# Substitutions at the interface of a minibinder and a bacterial glutaredoxin domain

The target is a bacterial glutaredoxin domain-containing protein. Its binding site combines loop residues with a neighbouring helical surface, and the starting design is a 70-residue minibinder.

Target sequence: MEEHVLYFSSLCPDTKAFVEELQRQNISYREVDITASMANLKEFIRLRDDKPQFEGRKQWGLVGVPCLVTKTGQYIFEIGQLNGTSCEAVPVE

Starting binder sequence: EISDDEYRELIARALRLAQELKAKGAKREDFYEDLEEFFDEFERNTGGSSDVRELVRFAFEFFLSFYFKS

Co-folded model of the target and the binder:
């Protein structure tokens, strides 16, 4: 991919902290707010249904947002992955 | 087919209902019942297709994951 893509909902309080961390790190991304348009929801559902990275969340009944899909194809679901407070921390440009 | 404005209004109305029910201490199953009535009204007013209906139902389950832990 040529850009990072953030799948999120502006109506979800948990998304705020995730977005603030992305902005603190000056990470650019295309925004896909799944509660803002049907086209955005459709895009997310196609991804969620196709990618194995979502299977654990689907099994636990979780929607899977926020989710940053990096230009290198990495999937980041938790703020700890961005700021190094998780053992699965992922450097993102 | 619904417009993005209609979709956003439906989502905003569902959010307000969820917040009110949670503030009253309503159980998750009460939330489902009220959302089904709300969803049925939406379908009657918009003539939604099966694809649109499925996507909107997914969005409602999204609210449940944020406001009512399973």

Binder helix 1 lies along the target's Ile34 to Met38 segment, while helix 3 reaches from target Leu41 and Ile45 to the loop carrying Leu11 and Cys12. All structures and effects described here are computational predictions, without experimental confirmation. Each trial alters the binder and is compared with the parent sequence, the best design up to that point.

## Helix 1 and the target's Ile34 to Met38 segment

In trial 1, D4Q is likely a setback. Binder Asp4, early in helix 1, touches target Ser37 and hydrogen bonds to the backbone of Met38. Glutamine is longer and uncharged, and the variant cannot be placed reliably on the target. Met38 begins a helix, where exposed backbone NH groups welcome a negative charge, so losing the carboxylate may be the cause. Asp4 stays.

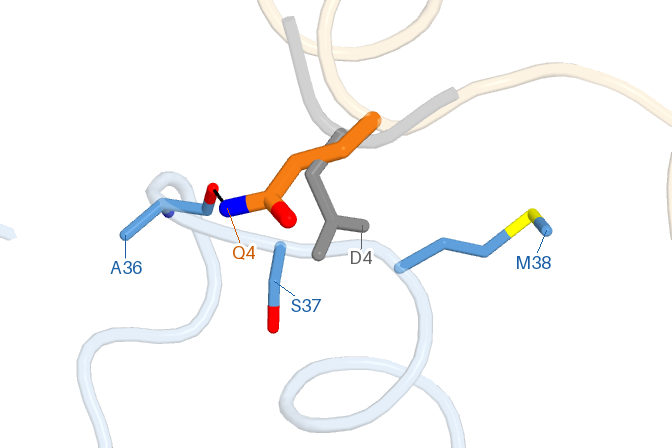
D4Q near target Ala36, Ser37 and Met38, with the old side chain in gray, the new one in orange and target residues in blue. The close-ups each come from a single predicted structure, whose polar contacts are dashed; a bond that most other predictions lack is treated as absent in the text.

With Y7F in trial 2, the binder is predicted to bind much like the parent sequence. Tyr7 of helix 1 lies against target Thr35 through Met38 and Leu41, and hydrogen bonds to the Ile34 backbone. Phenylalanine loses that bond but keeps the other contacts, suggesting that the hydroxyl adds little here. The substitution is not retained.

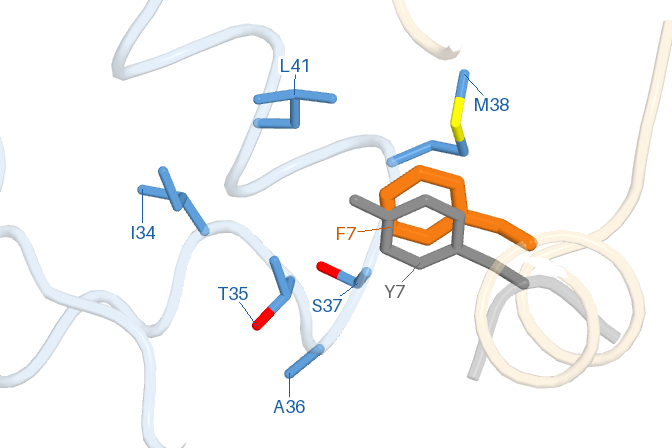
Y7F beside target Ile34 through Met38 and Leu41.

## Binder positions near target Met38 and Leu41

Trial 3 pairs V52F with A59I and leaves predicted affinity about the same. Both positions are on helix 3. Phenylalanine turns the marginal contact of Val52 with target Met38 into a firmer one, while Ile59, like the alanine, only grazes target Leu41. The added bulk brings no evident net benefit, and neither is kept.

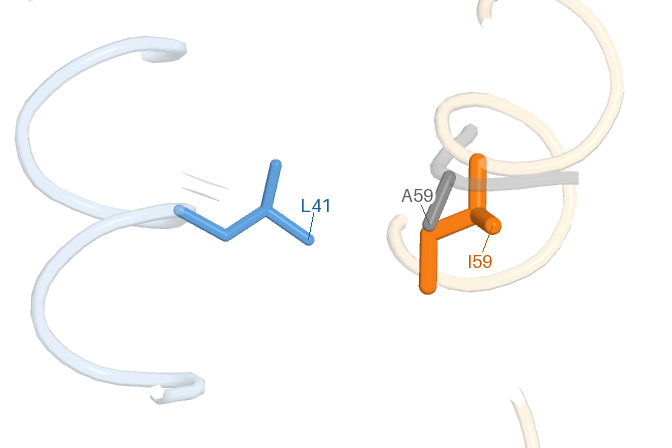
A59I beside target Leu41.

In trial 4, I2L with V56I does essentially nothing to modelled binding. Binder Ile2, in the N-terminal loop, rests on target Met38, which leucine scarcely reaches. On helix 3, isoleucine loses the faint Met38 contact of Val56. These contacts appear peripheral, and the parent sequence stands.

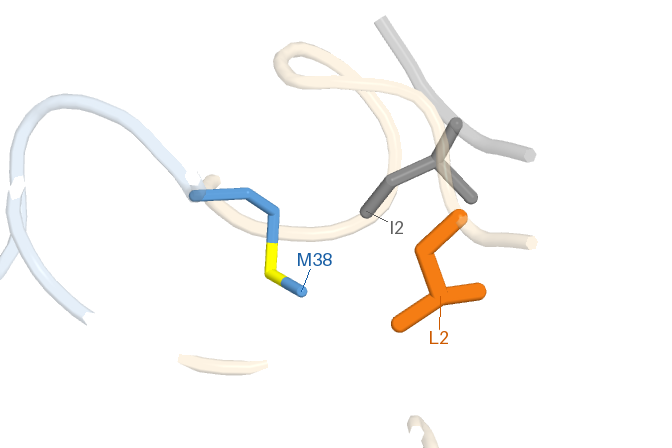
I2L beside target Met38.

## Helix 3 at target Cys12

The F66L variant of trial 5 is computed to bind more strongly than the parent sequence. Phenylalanine and leucine both contact target Cys12 from the end of helix 3. Binder Phe62 gains a contact with target Leu11, although Leu55 loses target Lys42 and Glu54 approaches the like-charged target Asp49. The smaller side chain may let the helix settle better against the loop. F66L is carried forward.

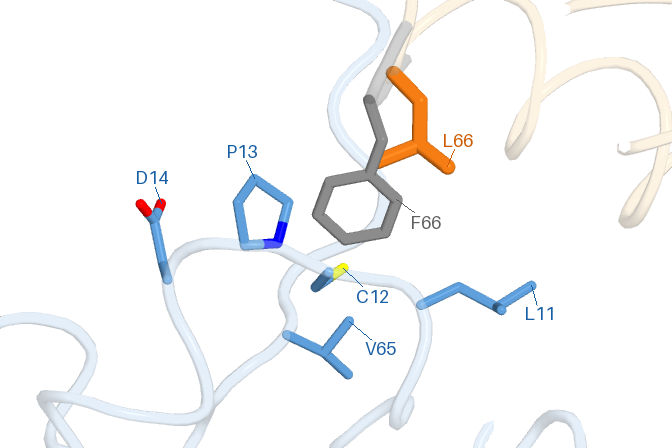
F66L among target Leu11, Cys12, Pro13, Asp14 and Val65.

## The two ends of helix 1

In trial 6, D4E with L15H is likely an improvement. Glutamate keeps the Ser37 contact and Met38 backbone bond of Asp4, then adds a contact with target Met38 and a bond to the Ala39 backbone. Its longer reach plausibly caps the target helix more fully. His15 sits against target Leu11, which binder Leu15 only brushes. Binder Glu1 also gains a salt bridge with target Lys42, while Tyr7 and Arg8 lose contact with target Ala36. Both substitutions are kept, and their contributions cannot be separated.

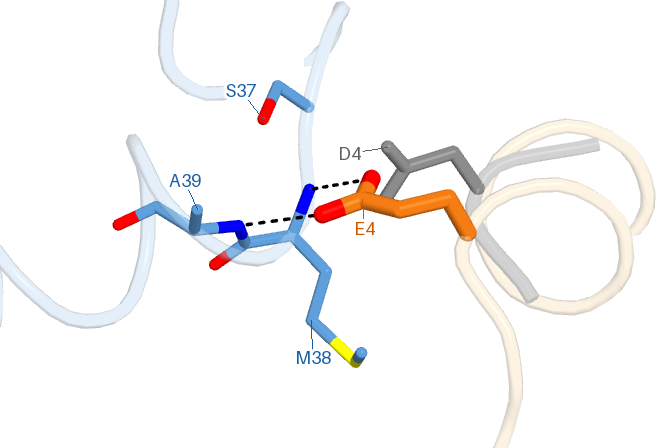
D4E beside target Ser37, Met38 and Ala39.

With E4F in trial 7, the binder is expected to become far weaker. Phenylalanine cannot form the hydrogen bonds that Glu4 makes to the target's Met38 and Ala39 backbone, and no dependable binding arrangement emerges. This supports a need for an acidic side chain here, and Glu4 remains.

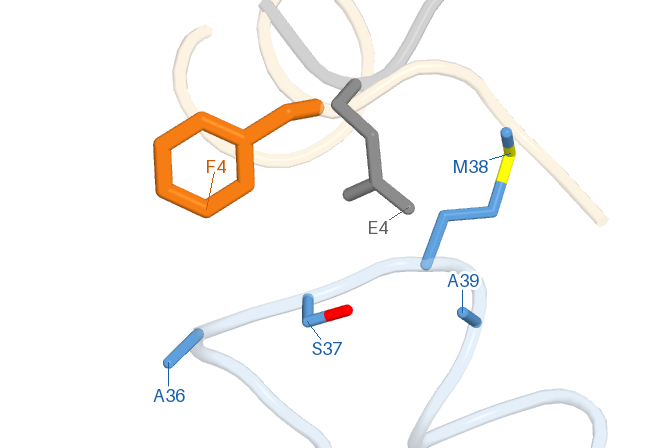
E4F, laid onto the earlier design's pose, near target Ala36 through Ala39.

## Helix 3 at target Leu41 and Lys42

Trial 8 combines D51E and A59L, which improves predicted affinity. Neither Asp51 nor Ala59 holds a consistent target contact in the parent sequence. The longer Glu51 reaches target Lys42 and forms a salt bridge, while Leu59 makes a hydrophobic contact with target Leu41. Each matches its partner's chemistry, so either or both could explain the gain. Both are carried forward.

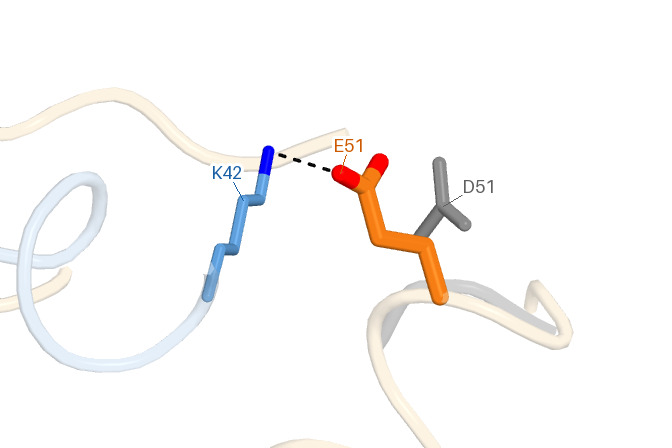
D51E beside target Lys42.

## Helix 1 at target Thr35

In trial 9, Y7F with I11N greatly reduces modelled binding. Phe7 lacks the tyrosine's bond to target Ile34 and now also loses Thr35. Binder Asn11 replaces the nonpolar contact of Ile11 with Thr35 by a hydrogen bond to that residue's backbone, and Glu4 loses its bond to target Ala39. The earlier tolerance of Y7F points toward I11N, but the background has changed and the substitutions may interact. Both are discarded.

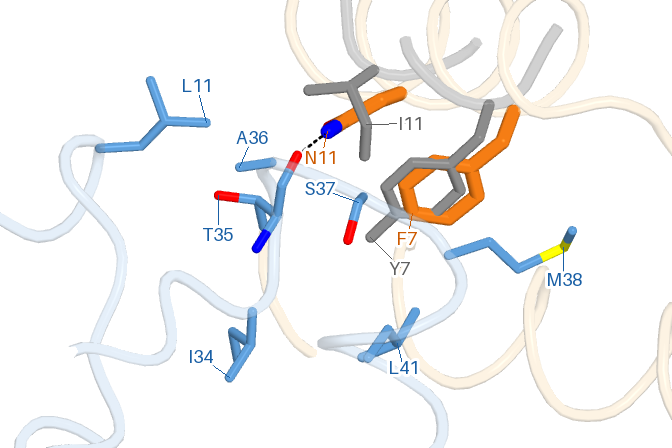
Y7F and I11N near target Leu11, Ile34 through Met38, and Leu41.

## The middle of helix 3

The F58V variant of trial 10 has stronger predicted binding than the parent sequence. Binder Phe58 touches target Ile34, Leu41, Phe44, Ile45, Arg48 and Val63, whereas valine retains only Ile45. Elsewhere, binder Phe62 gains target Cys12, and Lys69 gains Cys12 and Asp14. The binder loses the Glu1 salt bridge, the Phe62 contact with target Val63 and the Leu66 contact with Cys12.

The local losses do not explain the improvement. Removing the ring may allow helix 3 to reseat more favorably. F58V joins the parent sequence.

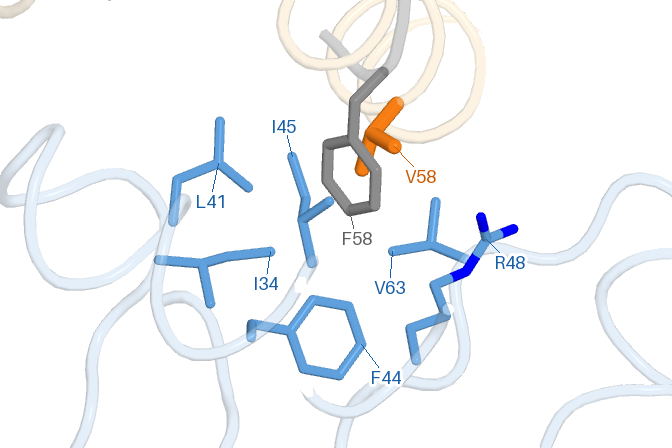
F58V among target Ile34, Leu41, Phe44, Ile45, Arg48 and Val63.

## Binder positions 4 and 7 and their partners on helix 3

In trial 11, E4K with L59F is likely a major setback. Lysine still touches target Ser37 but loses both backbone bonds of Glu4, and its positive charge is poorly suited to the start of a helix. Phe59 keeps the leucine's contact with target Leu41 and adds Thr35, while binder Phe62 loses Thr35 and Lys69 loses target Cys12 and Asp14. Charge reversal fits the other results at position 4, though the larger residue at 59 may contribute. Neither is kept.

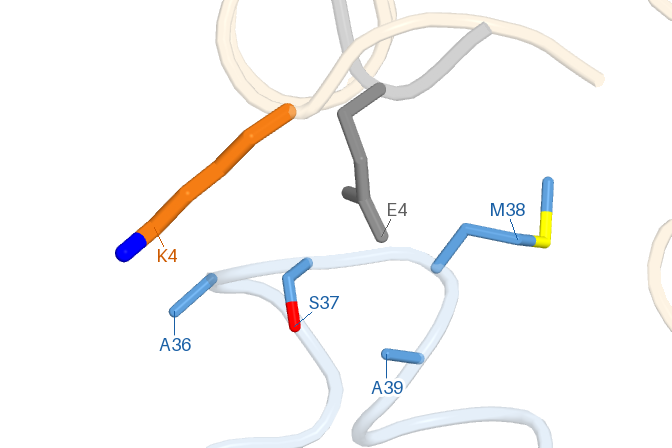
E4K near target Ala36 through Ala39.

With Y7S alone in trial 12, the binder is predicted to end up much weaker. Serine retains only target Met38, giving up the tyrosine's contacts with Thr35, Ser37 and Leu41 and its bond to Ile34. Together with the neutral Y7F result, this suggests that the ring's bulk matters more than a hydroxyl. Tyr7 stays.

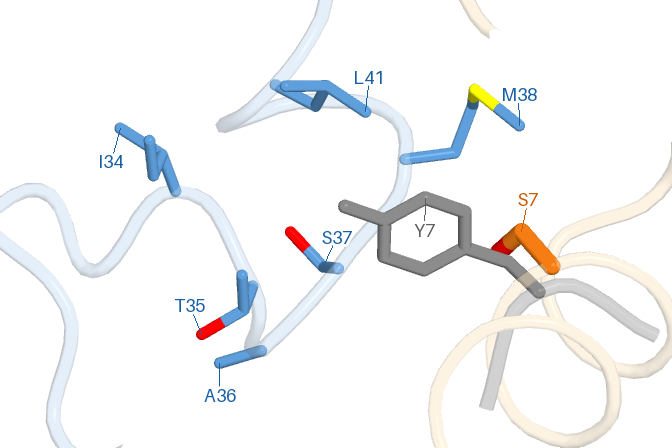
Y7S beside target Ile34 through Met38 and Leu41.

Trial 13 introduces Y7D, E54D and L55M, and sharply weakens computed affinity. Asp7 also retains only target Met38, and it places a charge where the ring covers a partly hydrophobic surface. Asp54 loses the glutamate's contact with target Ile45 yet remains near Asp49. Met55 keeps the leucine's Met38 contact but trades target Leu41 for Lys42 and Ile45. Binder Glu4 loses its hold on target Ser37 and Met38. Loss of the ring is a plausible cause, though it is not isolated, and all three are dropped.

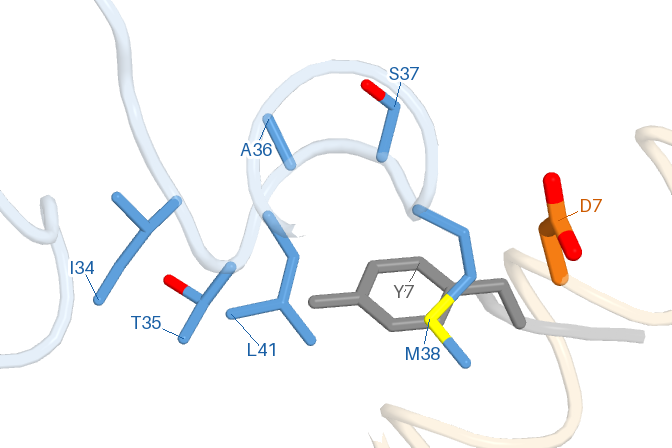
Y7D beside target Ile34 through Met38 and Leu41.

In trial 14, Y7M with L66T markedly reduces predicted binding. Methionine preserves contacts with target Met38 and Leu41 but not with Ile34, Thr35 or Ser37, so a flexible hydrophobic chain appears to replace the ring poorly. Thr66, like Leu66, only skims target Leu11, Cys12 and Pro13, but binder Lys69 loses Cys12 and Asp14. Either substitution may contribute, and the parent sequence is unchanged.

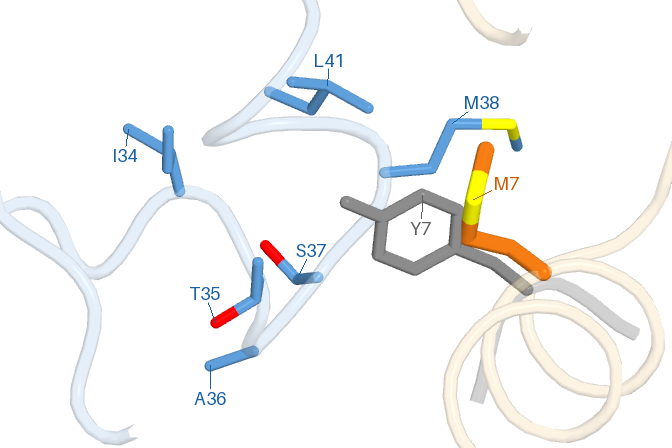
Y7M beside target Ile34 through Met38 and Leu41.

## Helix 3 at the target's Leu11 loop

The trial 15 variant, F63L with L66D, is modelled to bind far more weakly than the parent sequence. Binder Phe63 rests against target Leu11, a contact the shorter leucine cannot sustain. Asp66 remains at the fringe of the same loop but brings a charge beside largely nonpolar residues, and binder Lys69 loses target Cys12. Reduced hydrophobic cover may account for the result. Both are rejected.

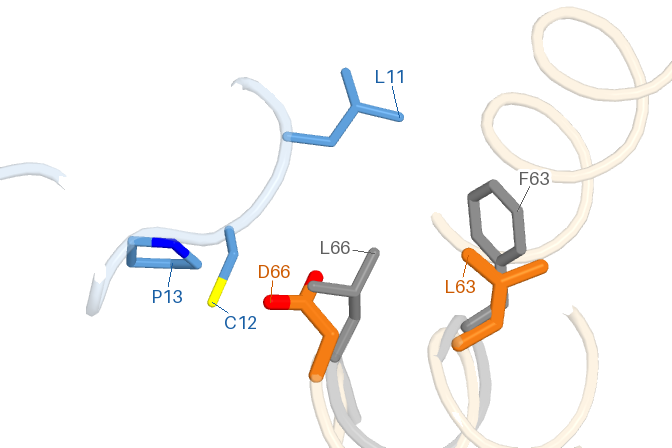
L66D and F63L near target Leu11, Cys12 and Pro13.

## Binder positions near target Ala36 and Gly61

In trial 16, the combination of R8Q, Q19M and E61L is likely an improvement. On helix 1, Gln8 hydrogen bonds to the backbone of target Ala36, which Arg8 only grazes. Position 19 makes no lasting target contact as glutamine or methionine. On helix 3, Leu61 gives up the glutamate's salt bridge with target Arg48 and instead lies against target Gly61. The new contacts may outweigh the lost ion pair, but no single substitution can be credited. All three are kept.

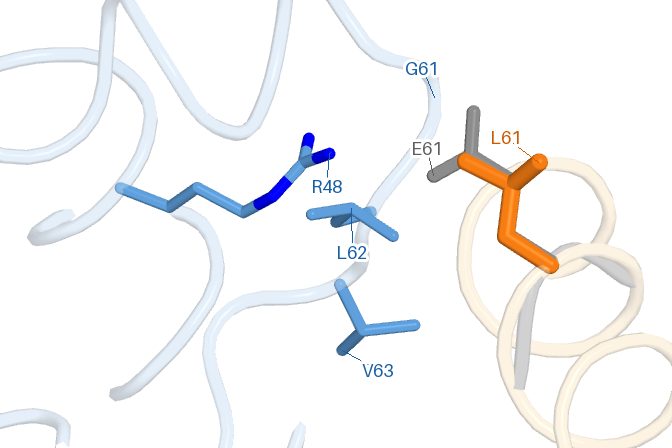
E61L near target Arg48, Gly61, Leu62 and Val63.

## The resulting interface and what it favors

The best design carries D4E, R8Q, L15H, Q19M, D51E, F58V, A59L, E61L and F66L. It is predicted to bind far better than the starting design, with a confidently modelled interface.

Final binder sequence: EISEDEYQELIARAHRLAMELKAKGAKREDFYEDLEEFFDEFERNTGGSSEVRELVRVLFLFFLSLYFKS

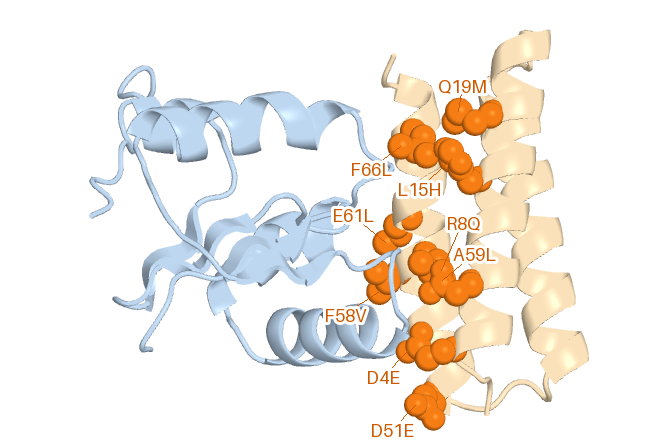
The final complex, with the target in pale blue, the binder in pale orange and side chains that differ from the start as orange spheres.

The predictions favor two anchors on binder helix 1: an acidic residue at position 4, with glutamate reaching the backbone of target Met38 and Ala39, and an aromatic ring at position 7 covering target Thr35 to Met38 and Leu41. Ile11, Gln8 and His15 extend this face across target Thr35, Ala36 and Leu11, although their individual contributions are untested.

On helix 3, single substitutions favor valine at 58 and leucine at 66 over phenylalanine. With less direct support, the models favor Glu51 opposite target Lys42, leucines at 55 and 59 against target Leu41, and Leu61 against target Gly61. Binder Phe62 and Phe63 cover the target's Leu11 loop, and Lys69 forms a salt bridge with target Asp14.

The clearest changes to avoid are removing the negative charge at binder position 4 and replacing the ring at 7 with a small side chain. Asparagine at 11, leucine at 63 and polar residues at 66 also warrant caution, though each appears only alongside another substitution in a variant with much weaker predicted binding.